The target was a DUF6911 family protein from Burkholderiaceae, possibly a single domain of it: MNMILGGYVLNAEASRTQLHPVVNPDELKLKEYVEIFSSAEGVLAMKVDPEPDFGCVNLTMYSESGCYLLMMSDVIEDGSTNVRTLVDKDKEGGFVTFFGEPFPRRATTTNLNLIFNVFNEFLRGGAVSIDVMP

The starting binder was a 120-residue nanobody: QVQLVESGGGLVQAGGSLRLSCAASGSTSSFFLMGWYRQAPGKQREVVATSLFSGSTYYADSVKGRFTISRDNDKNTVDLQMNNLKPEDTADYYCRALQVDDDGDRLSYWGQGTQVTVSS

This is the structural model for those sequences.
């Protein structure tokens, strides 16, 4: 079972620059890819290949204006797909606009270390704590 | 192929109620957002209410306390209960759903719309 790290950076012309896909990245490569989004907008994604019958299959980060949204897809035992996000209970409630849509402020973060830690947890164990992504 | 089918629109007197329903078909994946948008003649489309898969809900200020969104994740349906309707709620109402594909891209789907007319 392979973990594939990829994504894209948005250019000034609204085009995409694809990140080179990395199969089973080490921690240093993961940190390098995460750090791209300290100043860039776009998507960082990690997926399980081949897709497991159930469990976590995909972790995706969206970056816009120094703000990050994490979403995880997992397949549950009945074959349907769940989608989970971060929940930061210490933040104010309410909503922010993210990619033109209202999203809960508590589902977002500005903390790239948190982003790295969640991706690293997923890379190492194929899952993320429900305390971080309920 | 994902399809969104709205129902429940119509003509109602001010102060009345309507319930809009939307059913999504054609996907085995869940939608991280389902919601309702509206467009009045000569105006831009605006968000009315959204519901995340997690149960978090958003309402535009103009409808808070009058409208209630509810979602059934098992059926991929989203409903909008509209109470105490006002003439300014007159619009085409569109169902929307968002999901993420295998590459992390957001996929956006819209219904065909259902007309709500509120007479004074």
């Amino acid at each position: 079972m392979n973990m594939i790290l990829g994504g894209y950076v948005l250019n000034a012309e609204a085009s995409r620059t694809q990140l080179h896909p990395v199969v089973n990245p080490d921690e240093l490569k993961l940190k390098e890819y995460v750090e791209i989004f300290s100043s860039a907008e776009g998507v960082l994604a990690m997926k399980v290949d081949p897709e497991p019958d159930f469990g976590c299959v995909n972790l995706t980060m969206y970056s816009e204006s120094g703000c990050y949204l994490l979403m995880m897809s997992d397949v549950i035992e009945d074959g349907s797909t769940n989608v989970r996000t971060l929940v930061d209970k210490d933040k104010e409630g309410g909503f922010v606009t993210f990619f033109g849509e209202p999203f809960p402020r508590r589902a977002t973060t500005t903390n790239l270390n948190l982003i790295f830690n969640v991706f690293n947890e997923f890379l190492r164990g194929g899952a993320v704590s429900i305390d971080v992504m309920p | 192929q994902v399809q969104l089918v709205e129902s429940g629109g119509g003509l109602v007197q001010a102060g009345g109620s309507l319930r809009l329903s939307c059913a999504a078909s054609g996907s085995t994946s869940s939608f991280f957002l389902m919601g309702w948008y509206r467009q009045a003649p000569g105006k831009q489309r605006e968000v009315v209410a959204t519901s995340l898969f997690s149960g978090s809900t958003y309402y535009a200020d103009s409808v808070k306390g009058r409208f209630t969104i509810s979602r059934d994740n098992d059926k991929n349906t989203v409903d909008l209960q509209m109470n105490n309707l006002k003439p300014e709620d007159t619009a085409d109402y569109y169902c929307r759903a968002l999901q993420v594909d295998d590459d992390g891209d957001r996929l956006s789907y819209w219904g065909q719309g259902t007309q709500v007319t509120v007479s004074s």

The site comprised target strand residues, including Y62, M71, T81, V83, F95 and E101 to P104, and loop residues such as V87, G94, R106 and P134. Numbering runs sequentially along each chain rather than following an antibody scheme. All structures and effects on binding described here were computed, and none was measured. Each mutant was made from the best design so far, the incumbent, and compared with it.

## Mutant 1: L33H/R96L

The binder's L33, in CDR1, and R96, in CDR3, had no assignable contacts, because the starting design could not be placed reliably on the target. The predicted consequence of L33H/R96L for complex formation was essentially nil. The mutant could not be placed either, so the tie revealed little about these positions, and the starting design stayed.

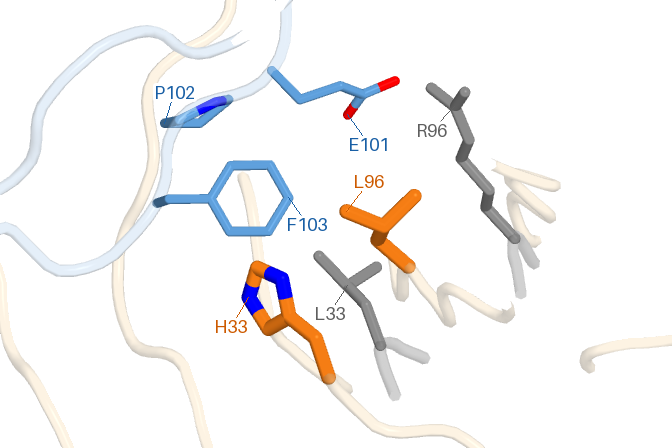
L33H/R96L near target E101, P102 and F103, with old side chains in gray, new ones in orange and target residues in blue. In every panel, a dashed line is a polar contact in that particular model; the text follows the consensus of the predictions, so the two can differ.

## Mutant 2: S56H/L98R

S56 in CDR2 and L98 in CDR3 likewise had no defined partners. Following S56H/L98R, the complex was predicted to be far more stable, and this mutant became the incumbent. A credible pose emerged, with H56 against target V87, K89 and P134, and R98 in a salt bridge with target E101. The larger ring and the complementary charge may both have helped, but their contributions were not separated.

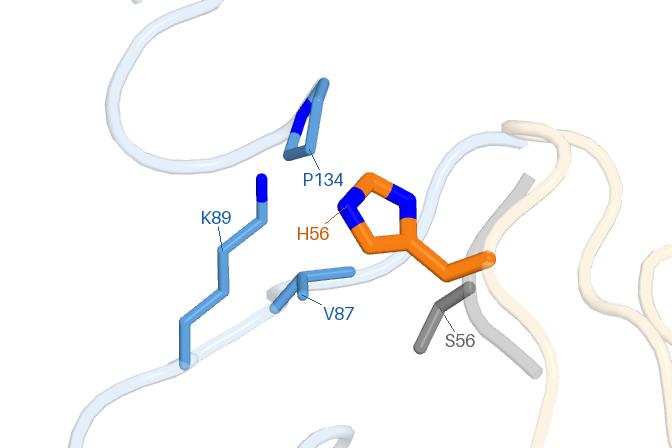
S56H in the superposed designs, with target V87, K89 and P134.

## Mutant 3: G104L

In CDR3, G104 made a backbone hydrogen bond to target Y62. With G104L made, the binder was expected to bind far worse, and the mutation was discarded. The model no longer settled on a pose. Glycine lets a loop approach a surface closely, and leucine probably needed more room than was available.

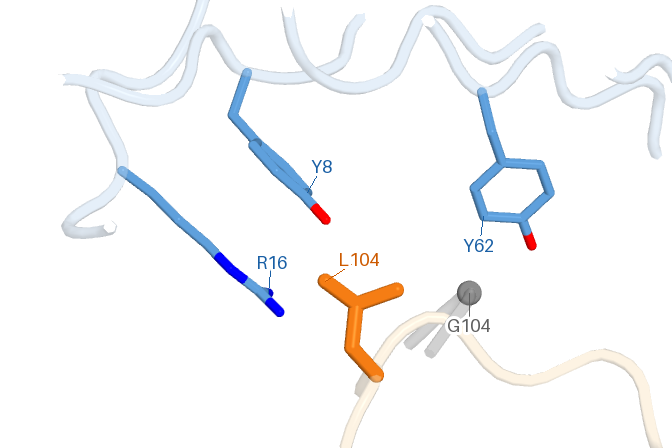
G104L in the superposed designs, with target Y8, R16 and Y62.

## Mutant 4: S30P

S30 in CDR1 hydrogen-bonded to the backbone of target T81 and V83, including a backbone-to-backbone bond with T81. When S30P was put into the binder, predicted affinity rose, and the mutation was carried forward. Proline rested against the same residues without those bonds. Its nonpolar ring may have fitted the strand better while stiffening CDR1, which would explain why the hydrogen bonds were dispensable.

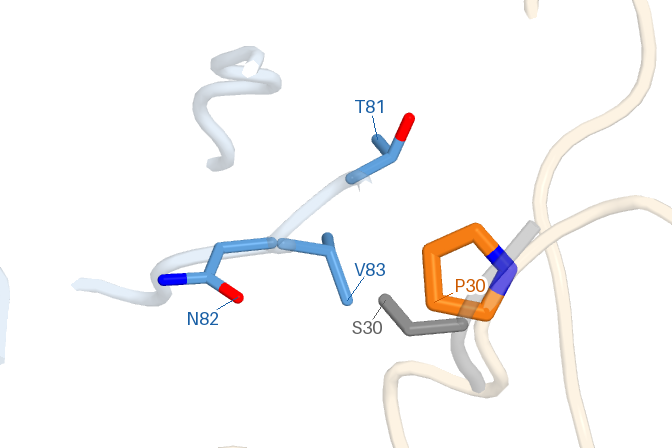
S30P beside target T81, N82 and V83.

## Mutant 5: P30A

The binder's P30 now lay against target T81 and V83. The P30A mutant was predicted to associate less readily than the incumbent, so proline stayed. Alanine only grazed those residues, and framework Y37 lost its contact with target P102. This suggested that the ring supplied useful surface and perhaps helped seat the whole binder.

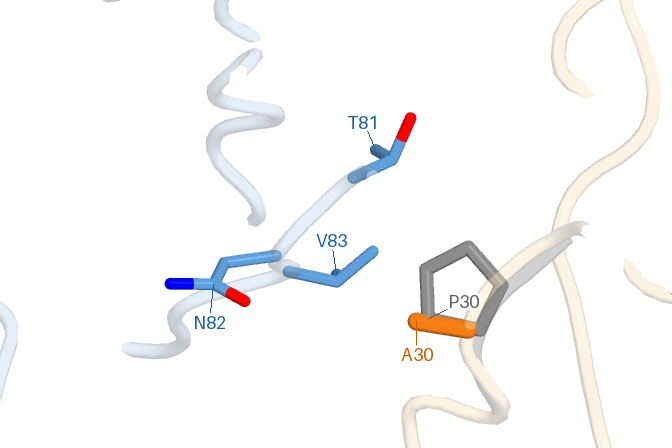
P30A beside target T81, N82 and V83.

## Mutant 6: G104I

The binder's G104 still hydrogen-bonded through its backbone to target Y62. With G104I installed, the design was computed to be a far inferior binder and was dropped. As with leucine, no reliable pose remained. Moving the branch closer to the backbone had not helped, consistent with bulk being the problem.

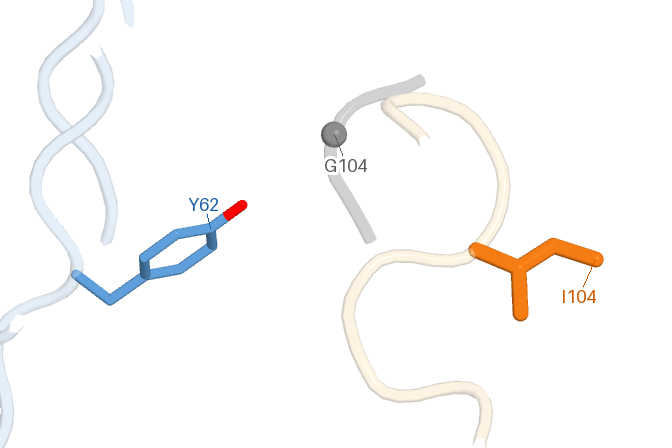
G104I in the superposed designs, with target Y62.

## Mutant 7: V100T

V100 in CDR3 sat against target M71. The predicted effect of V100T on complex formation was a large loss, and valine was retained. Threonine merely brushed target Y62 and M71, the binder shifted, and its R106 lost contact with M71. Threonine resembles valine in shape but replaces a methyl with a hydroxyl, so the methionine probably required a nonpolar partner.

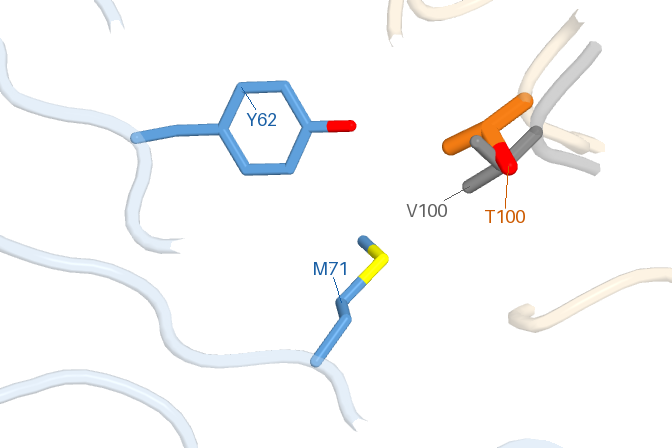
V100T with target Y62 and M71.

## Mutant 8: S54F

S54 in CDR2 touched P134, the last residue of the target sequence. Following S54F, the modelled complex was far less stable, and the incumbent stood. The mutant had no dependable placement. An aromatic ring may have been too large for the space serine occupied.

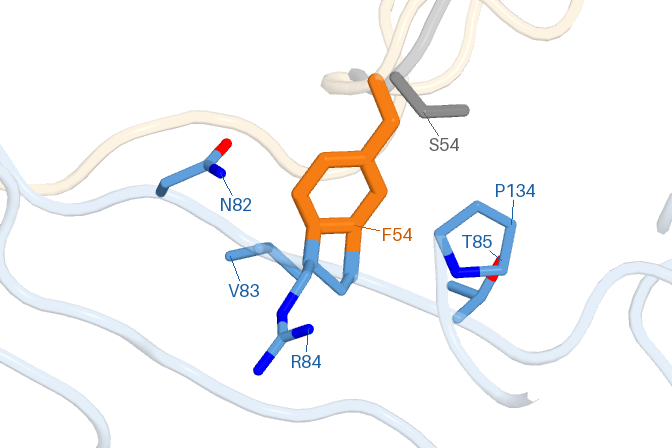
S54F with target V83, R84, T85 and P134.

## Mutant 9: P30V/T50Y

The binder's P30 contacted target T81 and V83, while T50 in CDR2 contacted target F95. With P30V/T50Y made, the binder was expected to bind far worse, and neither mutation was kept. The pose became uncertain. Valine may have relaxed CDR1, or tyrosine may have crowded F95, but the pair could not show which mattered.

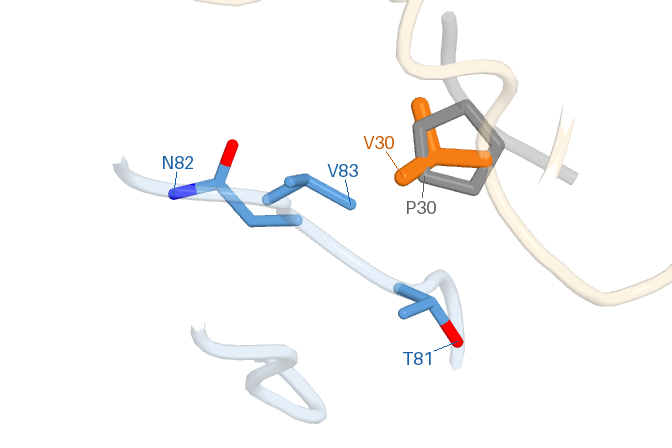
P30V beside target T81, N82 and V83.

## Mutant 10: S54Y

The binder's S54 remained against target P134. When S54Y was introduced, predicted affinity fell steeply, so serine stayed. Tyrosine lay against target V83 and T85 instead, and the binder moved. Its L33 and Y37 traded target F103 and P102 for E101, its L52 gained F103, and its F32 lost V83. The ring apparently fitted only by displacing the interface, and the new contacts did not compensate.

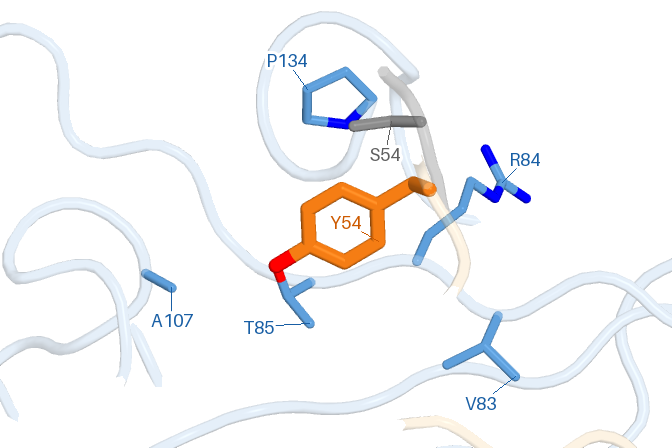
S54Y with target V83, T85, A107 and P134.

## Mutant 11: Y58M

Y58 in CDR2 leaned on target F95 and P104. The Y58M mutant was predicted to associate far less readily than the incumbent and was set aside. No convincing pose survived. Flexible methionine may have given up the ring's packing without offering a polar interaction in return.

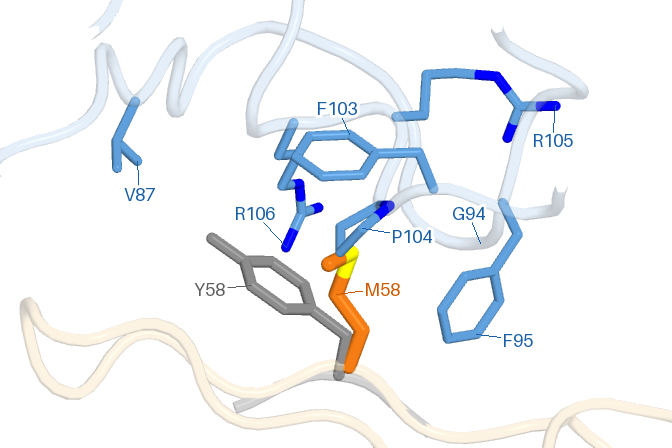
Y58M in the superposed designs, with target G94, F95, P104 and R106.

## Mutant 12: L52F/V100D

L52 in CDR2 made glancing contact with target T85, V87 and A107, and the binder's V100 touched target M71. With L52F/V100D installed, the design was a far inferior binder in the prediction and went no further. It could not be positioned with confidence. A charge beside M71 was a plausible cause, given the threonine result, although phenylalanine may also have contributed.

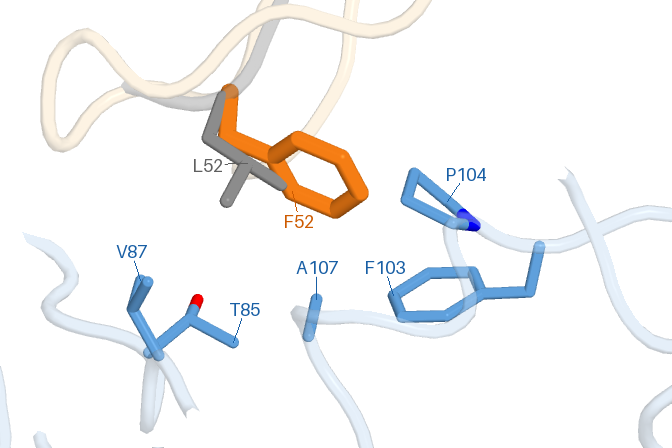
L52F in the superposed designs, with target T85, V87 and A107.

## Mutant 13: R106I

The binder's R106, in CDR3, lay across target Y62, M71 and F99. The computed consequence of R106I for complex formation was a gain, making this the new incumbent. Isoleucine retained only the Y62 contact, so the contacts alone did not explain the improvement. Removing an unpaired charge from a largely hydrophobic patch may have helped.

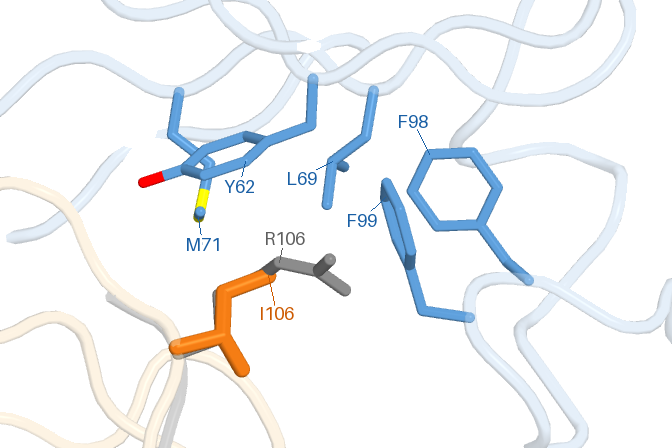
Binder R106I with target Y62, L69, M71 and F99.

## Mutant 14: S54N

The binder's S54 still met target P134. Following S54N, the complex was predicted to be far less stable, and the mutation was rejected. Asparagine only skimmed target V83, T85 and P134, and the binder's L33 lost target P104. Since even this modest, polar enlargement fared badly, size seemed the likeliest link among the substitutions here.

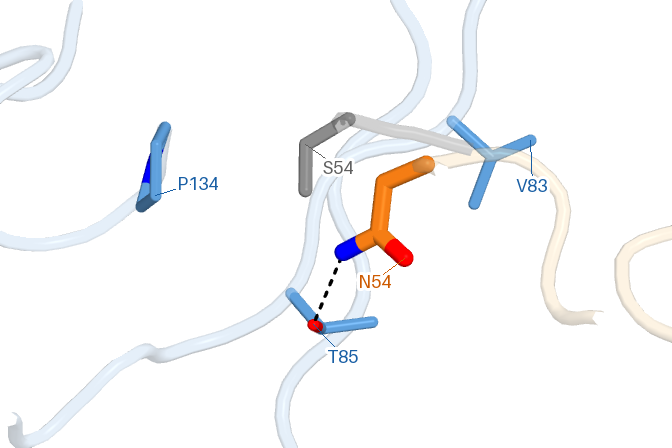
S54N with target V83, T85 and P134.

## Mutant 15: Y58E

The binder's Y58 still rested on target F95 and P104. With Y58E made, the binder was expected to bind far better, and it replaced the incumbent. Glutamate kept both contacts, added target G93, hydrogen-bonded to the backbone of target G94 and formed a salt bridge with target R106. The binder's H56 exchanged P134 for that same arginine, and its I106 reached target M71. Methionine, similarly flexible, had fared badly, so the carboxylate's polar interactions probably made the difference.

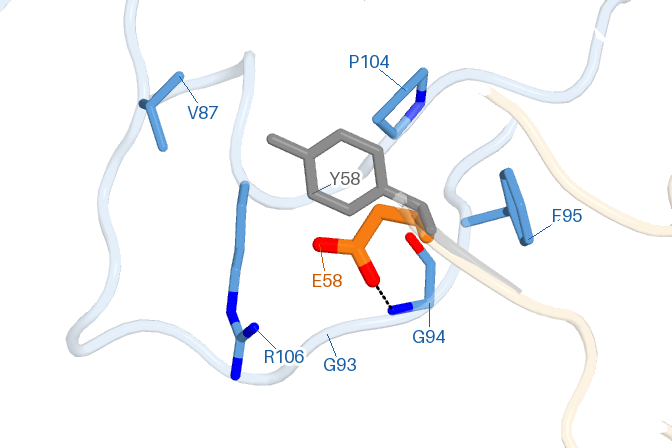
Y58E with target G93, G94, F95, P104 and R106.

## Mutant 16: G104A

The backbone of the binder's G104 remained bonded to target Y62. When G104A was put in, predicted affinity held about level, and the incumbent kept its glycine. Alanine preserved the hydrogen bond. The position therefore seemed to need a small residue, though not necessarily glycine.

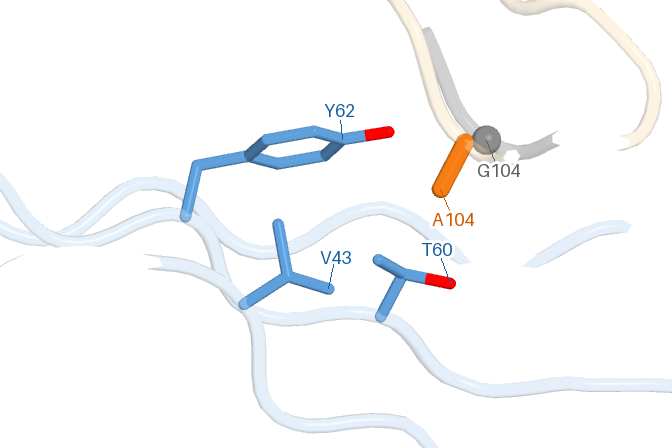
G104A with target V43, T60 and Y62.

## The resulting design

The best design overall carried S30P/S56H/Y58E/L98R/R106I. It had a confidently modelled interface and was predicted to bind far better than the starting nanobody.

Its sequence was: QVQLVESGGGLVQAGGSLRLSCAASGSTSPFFLMGWYRQAPGKQREVVATSLFSGHTEYADSVKGRFTISRDNDKNTVDLQMNNLKPEDTADYYCRARQVDDDGDILSYWGQGTQVTVSS

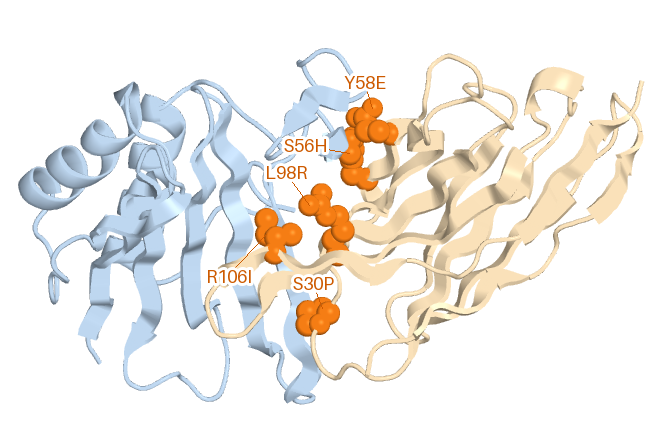
The whole final complex, with the target in pale blue, the binder in pale orange and the side chains that differ from the start as orange spheres.

## What this target wants

The predictions favored nonpolar binder residues along the target's strands: proline at 30 against T81 and V83, valine at 100 against M71, and isoleucine at 106 against Y62 and M71. The binder's F32, L33, Y37, V47, T50 and F53 extended this packing over target V83, F95 and P102 to P104, although none was tested alone.

Charges were favored where they had partners, most clearly glutamate at binder position 58 facing target R106 and the G94 backbone. The binder's D105 paired with target R16, and in the final model its R96, rather than R98, paired with target E101. H56, against target V87 and R106, and R98 were supported only as a pair.

The models also favored keeping serine at binder position 54 and glycine or alanine at 104. They argued against larger side chains at either, polar ones at 100, methionine at 58 and trimming P30 to alanine.